The target is a DUF2087 domain-containing protein from Catenuloplanes.

Target sequence: MSDADDAAVRTFVRDGRLTAMPGKLSRRRAVLDHLARASFAPGRRYREPEINDILRAWCDGVPGVDHVAIRRYLIDLDILAREDGLYWRAYEA

Starting nanobody, numbered sequentially along the chain: QVQLQESGGGLVQAGGSLRLSCTVSGRTFGSVYAGWFRQAAGKGREFVAAMLIRSGITYHTDSVKGRFTISKDSAKNTMYLQMNSLKPEDTAVYYCAHGRVFDPDTGDSEYANWGQGTQVTVSS

Predicted structure:
């Protein structure tokens, strides 16, 4: 993780939750990569209710951040993959 | 700080029942799963049962399915493990834990907060 990635995480993650969604793509990717590494076991498949519970833990009670948007960004940035209602980390070895 | 305290362990004859309790105090920011693990003498800690704290979906290891039930009482900040049809091989120290990462296939978890453990002894 680069120094810039570390700085983005320090800015946007507090007490295991997002403080806001970064607007700049490089910061958003760094923060969401951090979230995924902290939340999802490699090689494990998740159903949507479980994903929602995991993501709500990151944003519940945080104004302006919702788990649906986070889930969409994780898919759009290729951090998670999805097929047939199952989700998994796209960067598995 | 998060503190977990187990209670309800003890000595019971095979075929008997026990209910373990795990009371949570403090803030549990970031916790997604609550669960029970056990460690028999001379062995590693193994997964027993877990639940998604928010939705209540549960997982049980194969050896306890149909015999053990995990549940919660959110008003009391308490999680339970109802253990029925106990066998001598269930003898272990039982730990409750809260965490963000859990794999029901391997029992691995990260970012877990653990209790001190409660001894369950099942005699034949």
């Amino acid at each position: 993780m680069s120094d810039a990635d570390d700085a983005a995480v320090r800015t946007f993650v507090r007490d295991g939750r997002l403080t806001a969604m970064p607007g700049k793509l490089s910061r958003r990717r760094a923060v969401l990569d951090h979230l995924a590494r902290a939340s999802f076991a490699p090689g494990r498949r998740y159903r949507e209710p479980e994903i929602n519970d995991i993501l709500r833990a990151w944003c519940d009670g945080v104004p302006g951040v919702d788990h649906v948007a986070i889930r969409r960004y994780l898919i759009d940035l290729d951090i998670l993959a999805r097929e047939d209602g199952l989700y998994w980390r796209a960067y598995e070895a | 700080q998060v503190q977990l305290q187990e209670s309800g362990g003890g000595l019971v004859q095979a075929g008997g029942s026990l209910r373990l309790s795990c009371t949570v105090s403090g803030r549990t920011f970031g916790s997604v799963y609550a669960g029970w693990f056990r460690q028999a003498a001379g062995k590693g800690r193994e997964f027993v049962a877990a639940m998604l704290i928010r939705s209540g979906i549960t997982y049980h290891t194969d050896s306890v399915k149909g015999r053990f039930t995990i549940s919660k009482d959110s008003a009391k900040n308490t999680m339970y493990l109802q253990m029925n049809s106990l066998k001598p091989e269930d003898t272990a120290v039982y730990y409750c834990a809260h965490g963000r990462v859990f794999d029901p296939d391997t029992g691995d978890s990260e970012y877990a907060n653990w209790g001190q453990g409660t001894q369950v002894t099942v005699s034949s």

All structures and binding effects here are computed, and none has been tested experimentally.

## Candidate 1: positions 30, 32 and 55

With glycine 30 to leucine, valine 32 to isoleucine and serine 55 to aspartate, interaction is predicted to be strongly disfavoured. In the starting nanobody, Gly30 grazes target Ala57, Val32 rests on target Asp53 and Ile54, and Ser55 hydrogen-bonds to that aspartate through backbone and side chain. The variant cannot be placed reliably. Facing carboxylates might repel, though the bulkier CDR1 residues could also contribute. The starting design remains the reference.

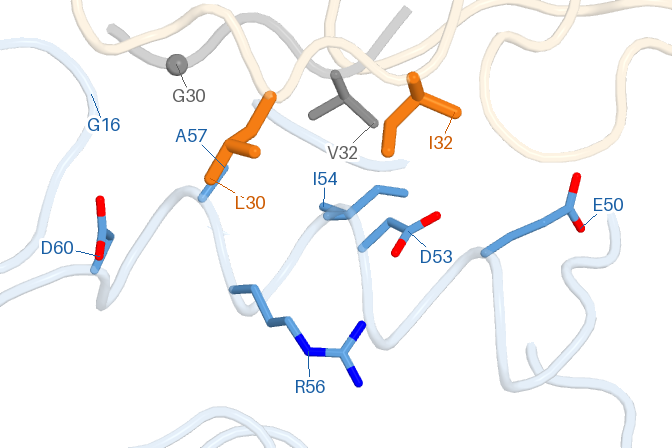
Valine 32 to isoleucine and glycine 30 to leucine near target Asp53, Ile54 and Ala57, with old side chains gray, new ones orange and target residues blue. In every panel, a dashed line is a polar contact in that particular model; only those that persist from model to model count as bonds in the text.

## Candidate 2: positions 101 and 103

Valine 101 to isoleucine with aspartate 103 to asparagine is expected to strengthen the complex. In CDR3, Ile101 keeps valine's packing against target Ser39 and Ala41 and also reaches Ala38. Asn103 lies against target Arg44, as the charged aspartate did. Elsewhere, binder Val32 leaves target Asp53, and binder Arg54 no longer holds its charge close to target Arg56. Neither substitution can be credited alone, and both enter the reference.

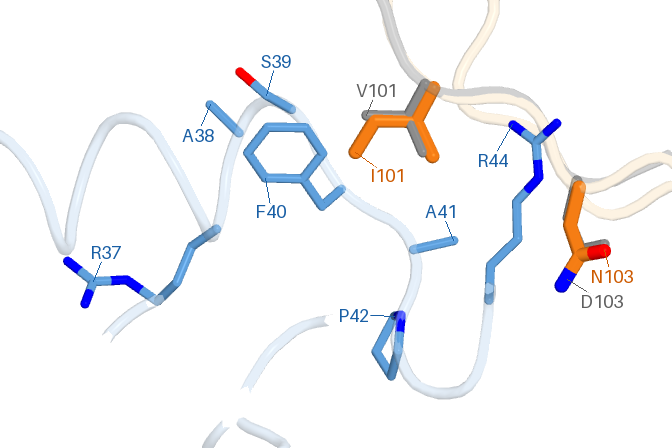
Valine 101 to isoleucine and aspartate 103 to asparagine beside target Ala38, Ser39, Ala41 and Arg44.

## Candidate 3: positions 34 and 99

Predicted binding under alanine 34 to glycine and glycine 99 to isoleucine is roughly preserved. Neither position touches the target consistently before or after, which may explain the tolerance. The reference stays.

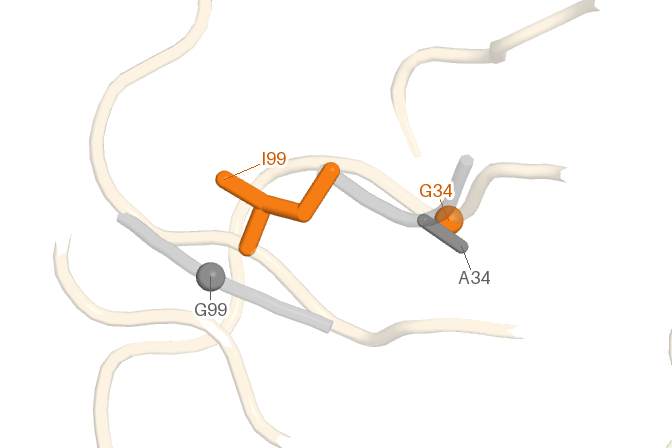
Alanine 34 to glycine and glycine 99 to isoleucine, with no target residue nearby.

## Candidate 4: positions 54 and 59

Following arginine 54 to tyrosine and tyrosine 59 to tryptophan, the modelled complex shows impaired binding. Tyr54 lies against target Asp53 and Ala57 but loses arginine's salt bridge to Asp60. Trp59 touches target Glu50 without tyrosine's hydrogen bond, and binder Arg27 now approaches the like-charged target Arg17. Packing seems a poor exchange for polar bonds on this acidic surface, and neither substitution is kept.

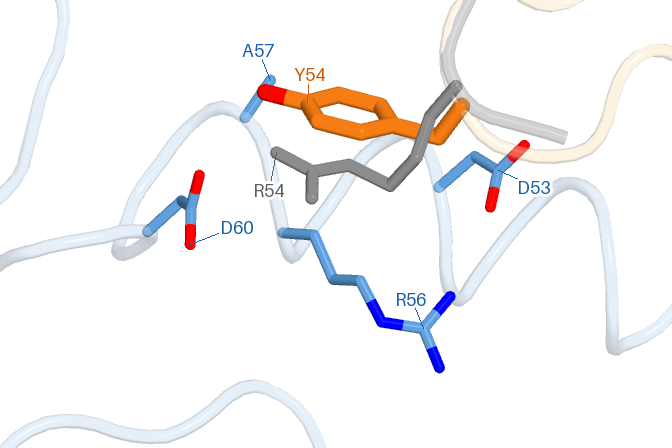
Arginine 54 to tyrosine beside target Asp53, Arg56, Ala57 and Asp60.

## Candidate 5: positions 33 and 100

With tyrosine 33 to phenylalanine and arginine 100 to histidine, the computed interaction is heavily disfavoured. Phenylalanine lacks the hydroxyl through which Tyr33 bonds to target Arg44 and Glu50. Histidine may be too short to replace Arg100, which bonds to the target's Gly16 backbone and lies against Trp58. No dependable binding geometry emerges, and the pair is dropped.

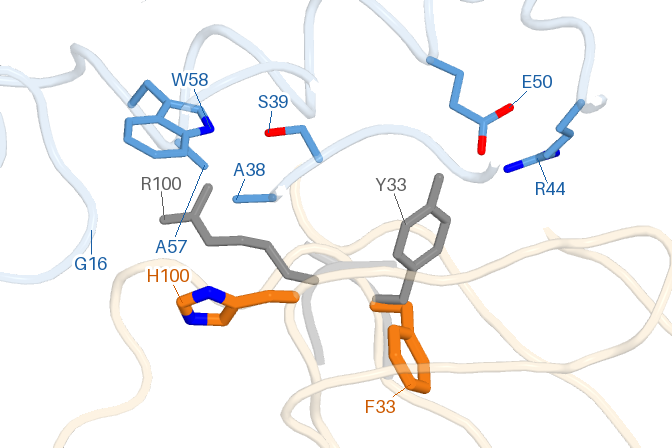
Arginine 100 to histidine and tyrosine 33 to phenylalanine, overlaid on the reference pose near target Gly16, Arg44, Glu50 and Trp58.

## Candidate 6: positions 33 and 55

Tyrosine 33 to histidine with serine 55 to lysine is expected to weaken the complex greatly. Histidine may fall short of target Arg44 and Glu50, while lysine, despite its complementary charge, may not fit serine's place at target Asp53. The variant's placement is too uncertain to tell, and the reference stands.

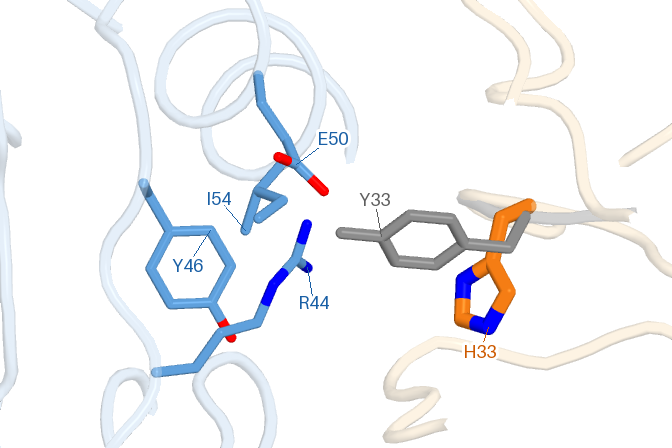
Tyrosine 33 to histidine, overlaid on the reference pose near target Arg44 and Glu50.

## Candidate 7: positions 100 and 102

Modelled binding under arginine 100 to threonine and phenylalanine 102 to methionine is severely impaired. No trustworthy arrangement is found. Phe102 bonds to target Arg44 through its backbone, which methionine could also do, so I suspect the loss of arginine's reach to target Gly16 and Trp58. Both substitutions are discarded.

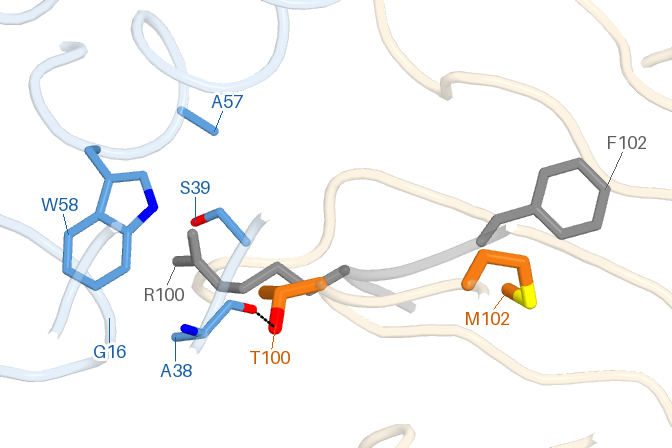
Arginine 100 to threonine and phenylalanine 102 to methionine, with target Gly16, Ser39 and Trp58.

## Candidate 8: positions 30 and 52

Following glycine 30 to proline and leucine 52 to methionine, the complex shows improved predicted binding. Where glycine only brushed target Ala57, proline sits against both Ala57 and Arg17, and may stiffen CDR1. Flexible Met52 extends leucine's contact with target Glu50 along the helix to Asp53 and Ile54. Binder Tyr33 lets go of target Glu50, while binder Tyr59 gains a hydrogen bond to target Arg44. Fuller packing plausibly explains the gain, and the pair joins the reference.

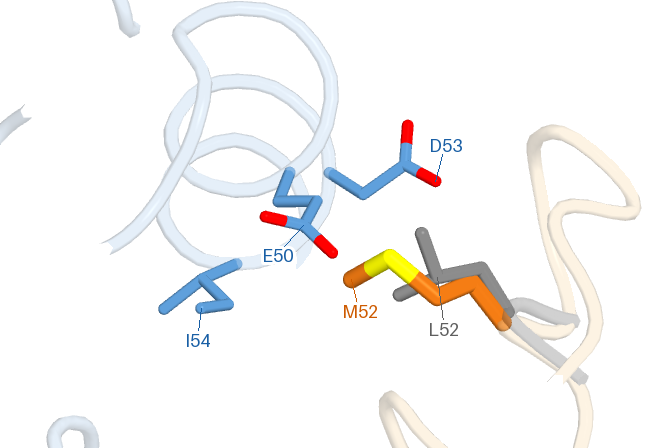
Leucine 52 to methionine against target Glu50, Asp53 and Ile54.

## Candidate 9: positions 34 and 101

With alanine 34 to glycine and isoleucine 101 to valine, interaction is predicted to be essentially unaffected. Position 34 still makes no stable contact. Val101 gives up target Ala38, suggesting that contact matters little, and binder Arg100 gains packing against target Gly16. The reference keeps Ala34 and Ile101.

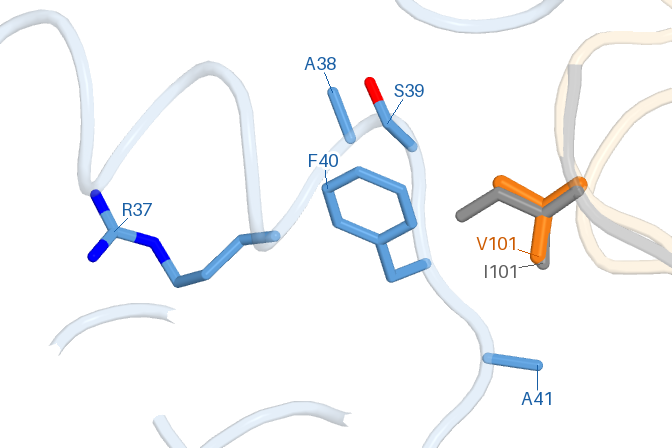
Isoleucine 101 to valine beside target Ala38, Ser39 and Ala41.

## Candidate 10: positions 57 and 59

Isoleucine 57 to valine with tyrosine 59 to glutamine is expected to weaken the complex sharply. Both shorter side chains disengage, position 57 from target Pro49 and position 59 from target Arg44 and Glu50. Binder Met52 also loses target Ile54, and binder Ser55 its backbone bond to target Asp53. Although binder Tyr33 regains target Glu50, CDR2 apparently needs the longer reach. The reference is unchanged.

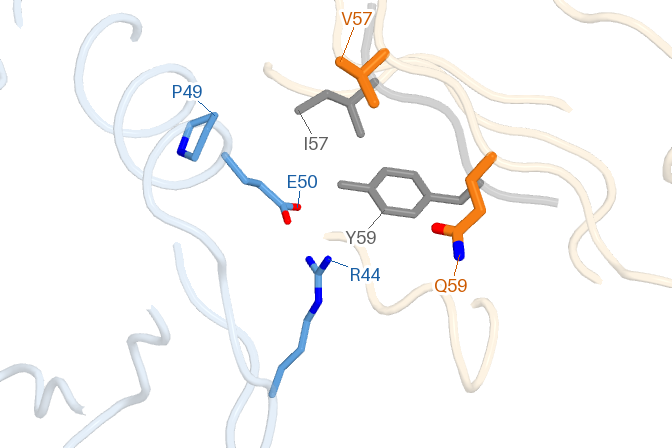
Tyrosine 59 to glutamine and isoleucine 57 to valine near target Arg44, Pro49 and Glu50.

## Candidate 11: positions 101, 109 and 111

Computed binding under isoleucine 101 to valine, serine 109 to alanine and tyrosine 111 to phenylalanine is greatly improved. Val101 again loses target Ala38, and positions 109 and 111 have no persistent target contact before or after, so contacts do not explain this. Since valine looked neutral in candidate 9, removing one or both hydroxyls may help, perhaps by altering CDR3's shape. All three substitutions enter the reference.

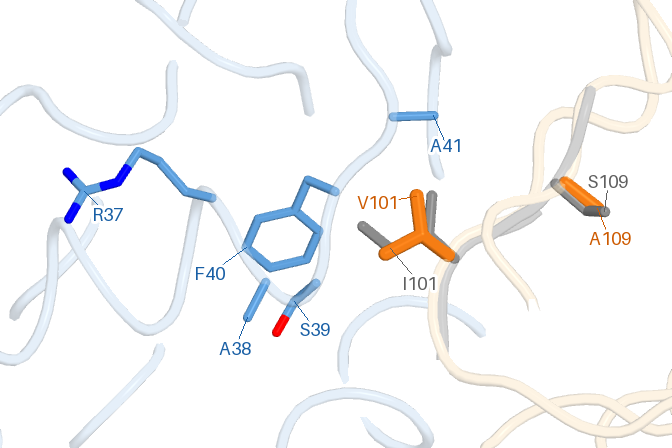
Isoleucine 101 to valine and serine 109 to alanine, with target Ala38, Ser39 and Ala41.

## Candidate 12: positions 55, 103 and 104

Following serine 55 to asparagine, asparagine 103 to glutamine and proline 104 to valine, the modelled complex binds much more poorly. Asn55 keeps the hydrogen bonds to target Asp53, and Val104 still meets target Arg44. Gln103 moves from that arginine to target Ala41 and the Pro42 backbone. Binder Met52, however, loses target Asp53 and Ile54, so extra bulk or lost proline rigidity may unsettle the fit. None is retained.

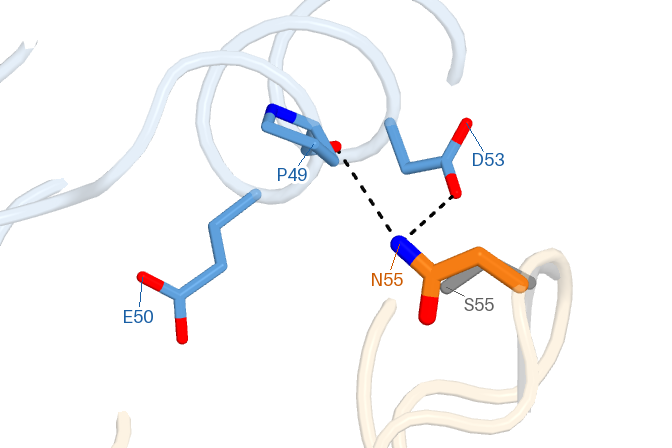
Serine 55 to asparagine beside target Pro49, Glu50 and Asp53.

## Candidate 13: positions 57 and 104

With isoleucine 57 to leucine and proline 104 to glutamate, the predicted interaction is strongly disfavoured. Leu57 leaves target Pro49 and only skims Arg47 and Glu50. Glu104 scarcely reaches target Arg44, forming no salt bridge to replace proline's packing, and binder Met52 loses target Ile54. Shape seems to matter at these sites, and the reference stands.

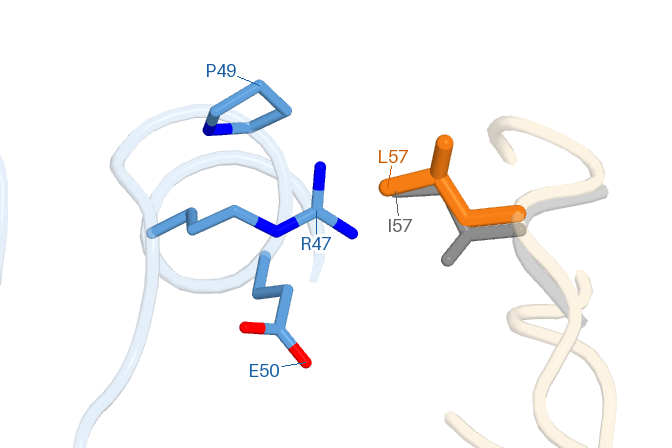
Isoleucine 57 to leucine near target Arg47, Pro49 and Glu50.

## Candidate 14: positions 55 and 100

Serine 55 to histidine with arginine 100 to isoleucine is expected to weaken the complex severely. Isoleucine's side chain cannot hydrogen-bond to the target's Gly16 backbone, and histidine adds bulk at target Asp53. Without a credible docked structure, either explanation is tentative. Neither substitution is kept.

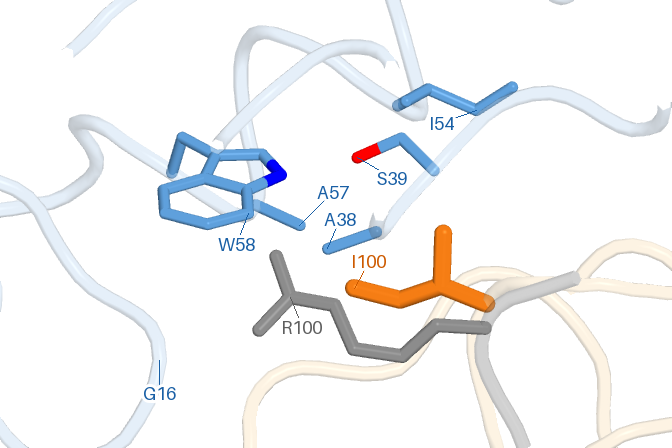
Arginine 100 to isoleucine near target Gly16, Ser39 and Trp58.

## Candidate 15: positions 30 and 100

Predicted binding under proline 30 to lysine and arginine 100 to phenylalanine is impaired. Lys30 replaces proline's packing with a positive charge near target Arg17, probably a repulsive one. Phe100 loses target Gly16 and Trp58 and merely brushes Ala38 and Ser39. Binder Val32 also slips off target Ile54. The reference holds.

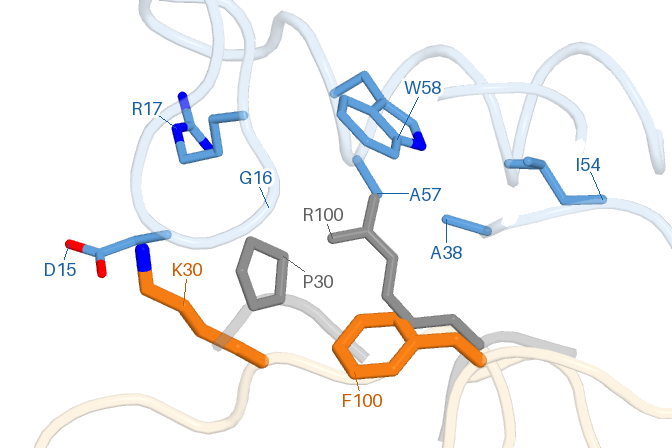
Proline 30 to lysine and arginine 100 to phenylalanine near target Gly16, Arg17, Ala57 and Trp58.

## Candidate 16: positions 33 and 103

Following tyrosine 33 to threonine and asparagine 103 to leucine, the complex shows far weaker computed binding. Both original residues meet target Arg44. Threonine is probably too short to bond there, and leucine offers that arginine nothing polar, though the variant has no reliable placement to confirm this. The pair is dropped.

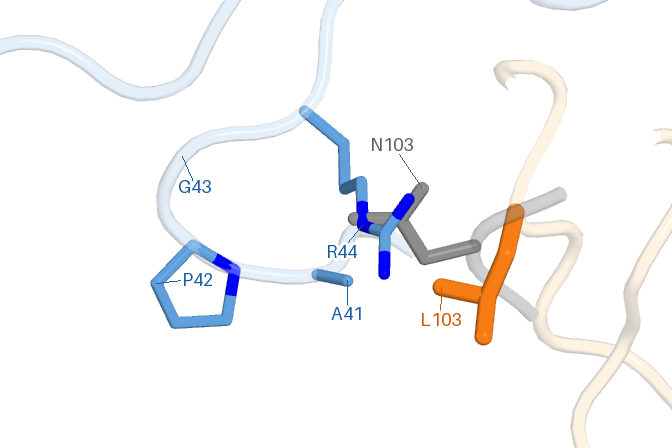
Asparagine 103 to leucine near target Ala41, Pro42 and Arg44.

## Candidate 17: positions 55 and 103

With serine 55 to histidine and asparagine 103 to lysine, interaction is predicted to be heavily disfavoured. His55 preserves the bonds to target Asp53 and adds packing there and at Pro49, yet binder Met52 loses target Ile54. Lys103 leaves target Arg44, possibly repelled, for Ala41 and the Pro42 backbone. The new contacts apparently do not compensate, and the reference stays.

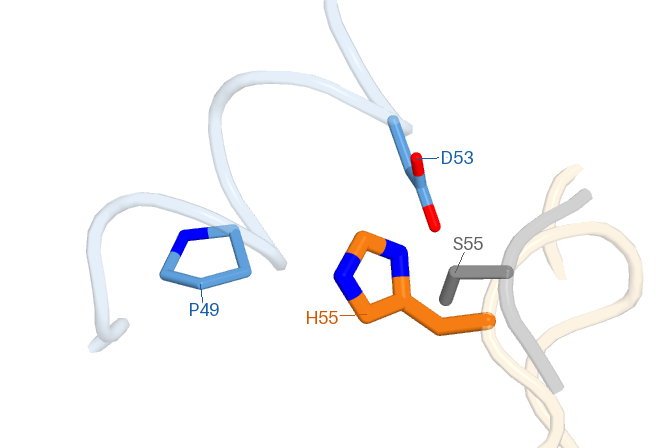
Serine 55 to histidine beside target Pro49 and Asp53.

## Candidate 18: positions 30, 52 and 111

Combining proline 30 to asparagine, methionine 52 to leucine and phenylalanine 111 to tyrosine is expected to weaken the complex greatly. Asn30 trades target Arg17 and Ala57 for Gly16 and a bond to the Asp15 backbone. Leu52 retains only target Glu50, and Tyr111 grazes target Ala38. Binder Tyr33 recovers target Glu50 as binder Tyr59 loses target Arg44. This largely reverses candidate 8's contacts, though the restored hydroxyl at 111 may also cost something. None is carried forward.

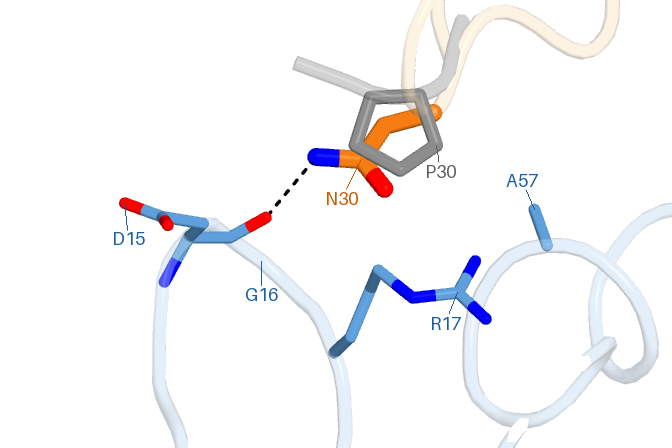
Proline 30 to asparagine near target Asp15, Gly16, Arg17 and Ala57.

## What the target wants

Candidate 11 is the best design overall, predicted to bind far better than the start, from which it differs by Pro30, Met52, Asn103, Ala109 and Phe111.

Final sequence: QVQLQESGGGLVQAGGSLRLSCTVSGRTFPSVYAGWFRQAAGKGREFVAAMMIRSGITYHTDSVKGRFTISKDSAKNTMYLQMNSLKPEDTAVYYCAHGRVFNPDTGDAEFANWGQGTQVTVSS

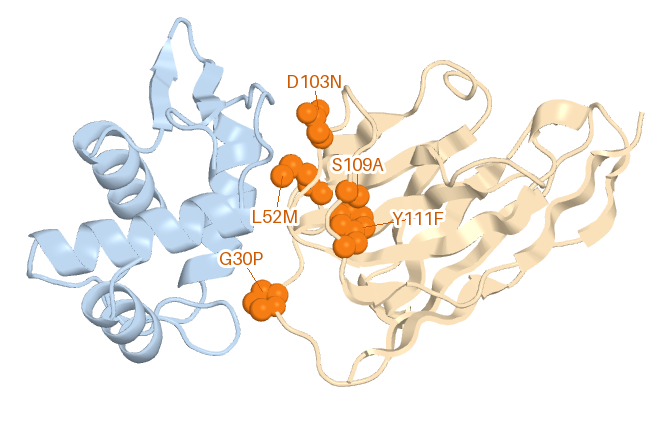
The final complex, with the target pale blue, the binder pale orange and side chains that differ from the start as orange spheres.

Along the target's acidic helix and the adjoining loop, the predictions favour polar binder residues: small Ser55 at Asp53, Tyr59 at Glu50 and positive Arg54 at Asp60. Nonpolar packing accompanies these, with Met52 and Val32 on target Ile54, Ile57 on target Pro49, and Pro30 on target Arg17 and Ala57.

They also favour surrounding target Arg44 with the binder's Tyr33 and Tyr59 hydroxyls, Phe102 backbone, Asn103 and Pro104, and keeping the long Arg100 to reach target Gly16 and Trp58. Binder position 101 accepts valine or isoleucine, and Ala109 with Phe111 appears to help indirectly.

The changes to avoid, all inferred from combined substitutions, are replacing binder Tyr33, Tyr59 or Arg100, enlarging Ser55, reshaping Ile57 or Pro104, and placing lysine beside target Arg17 or Arg44.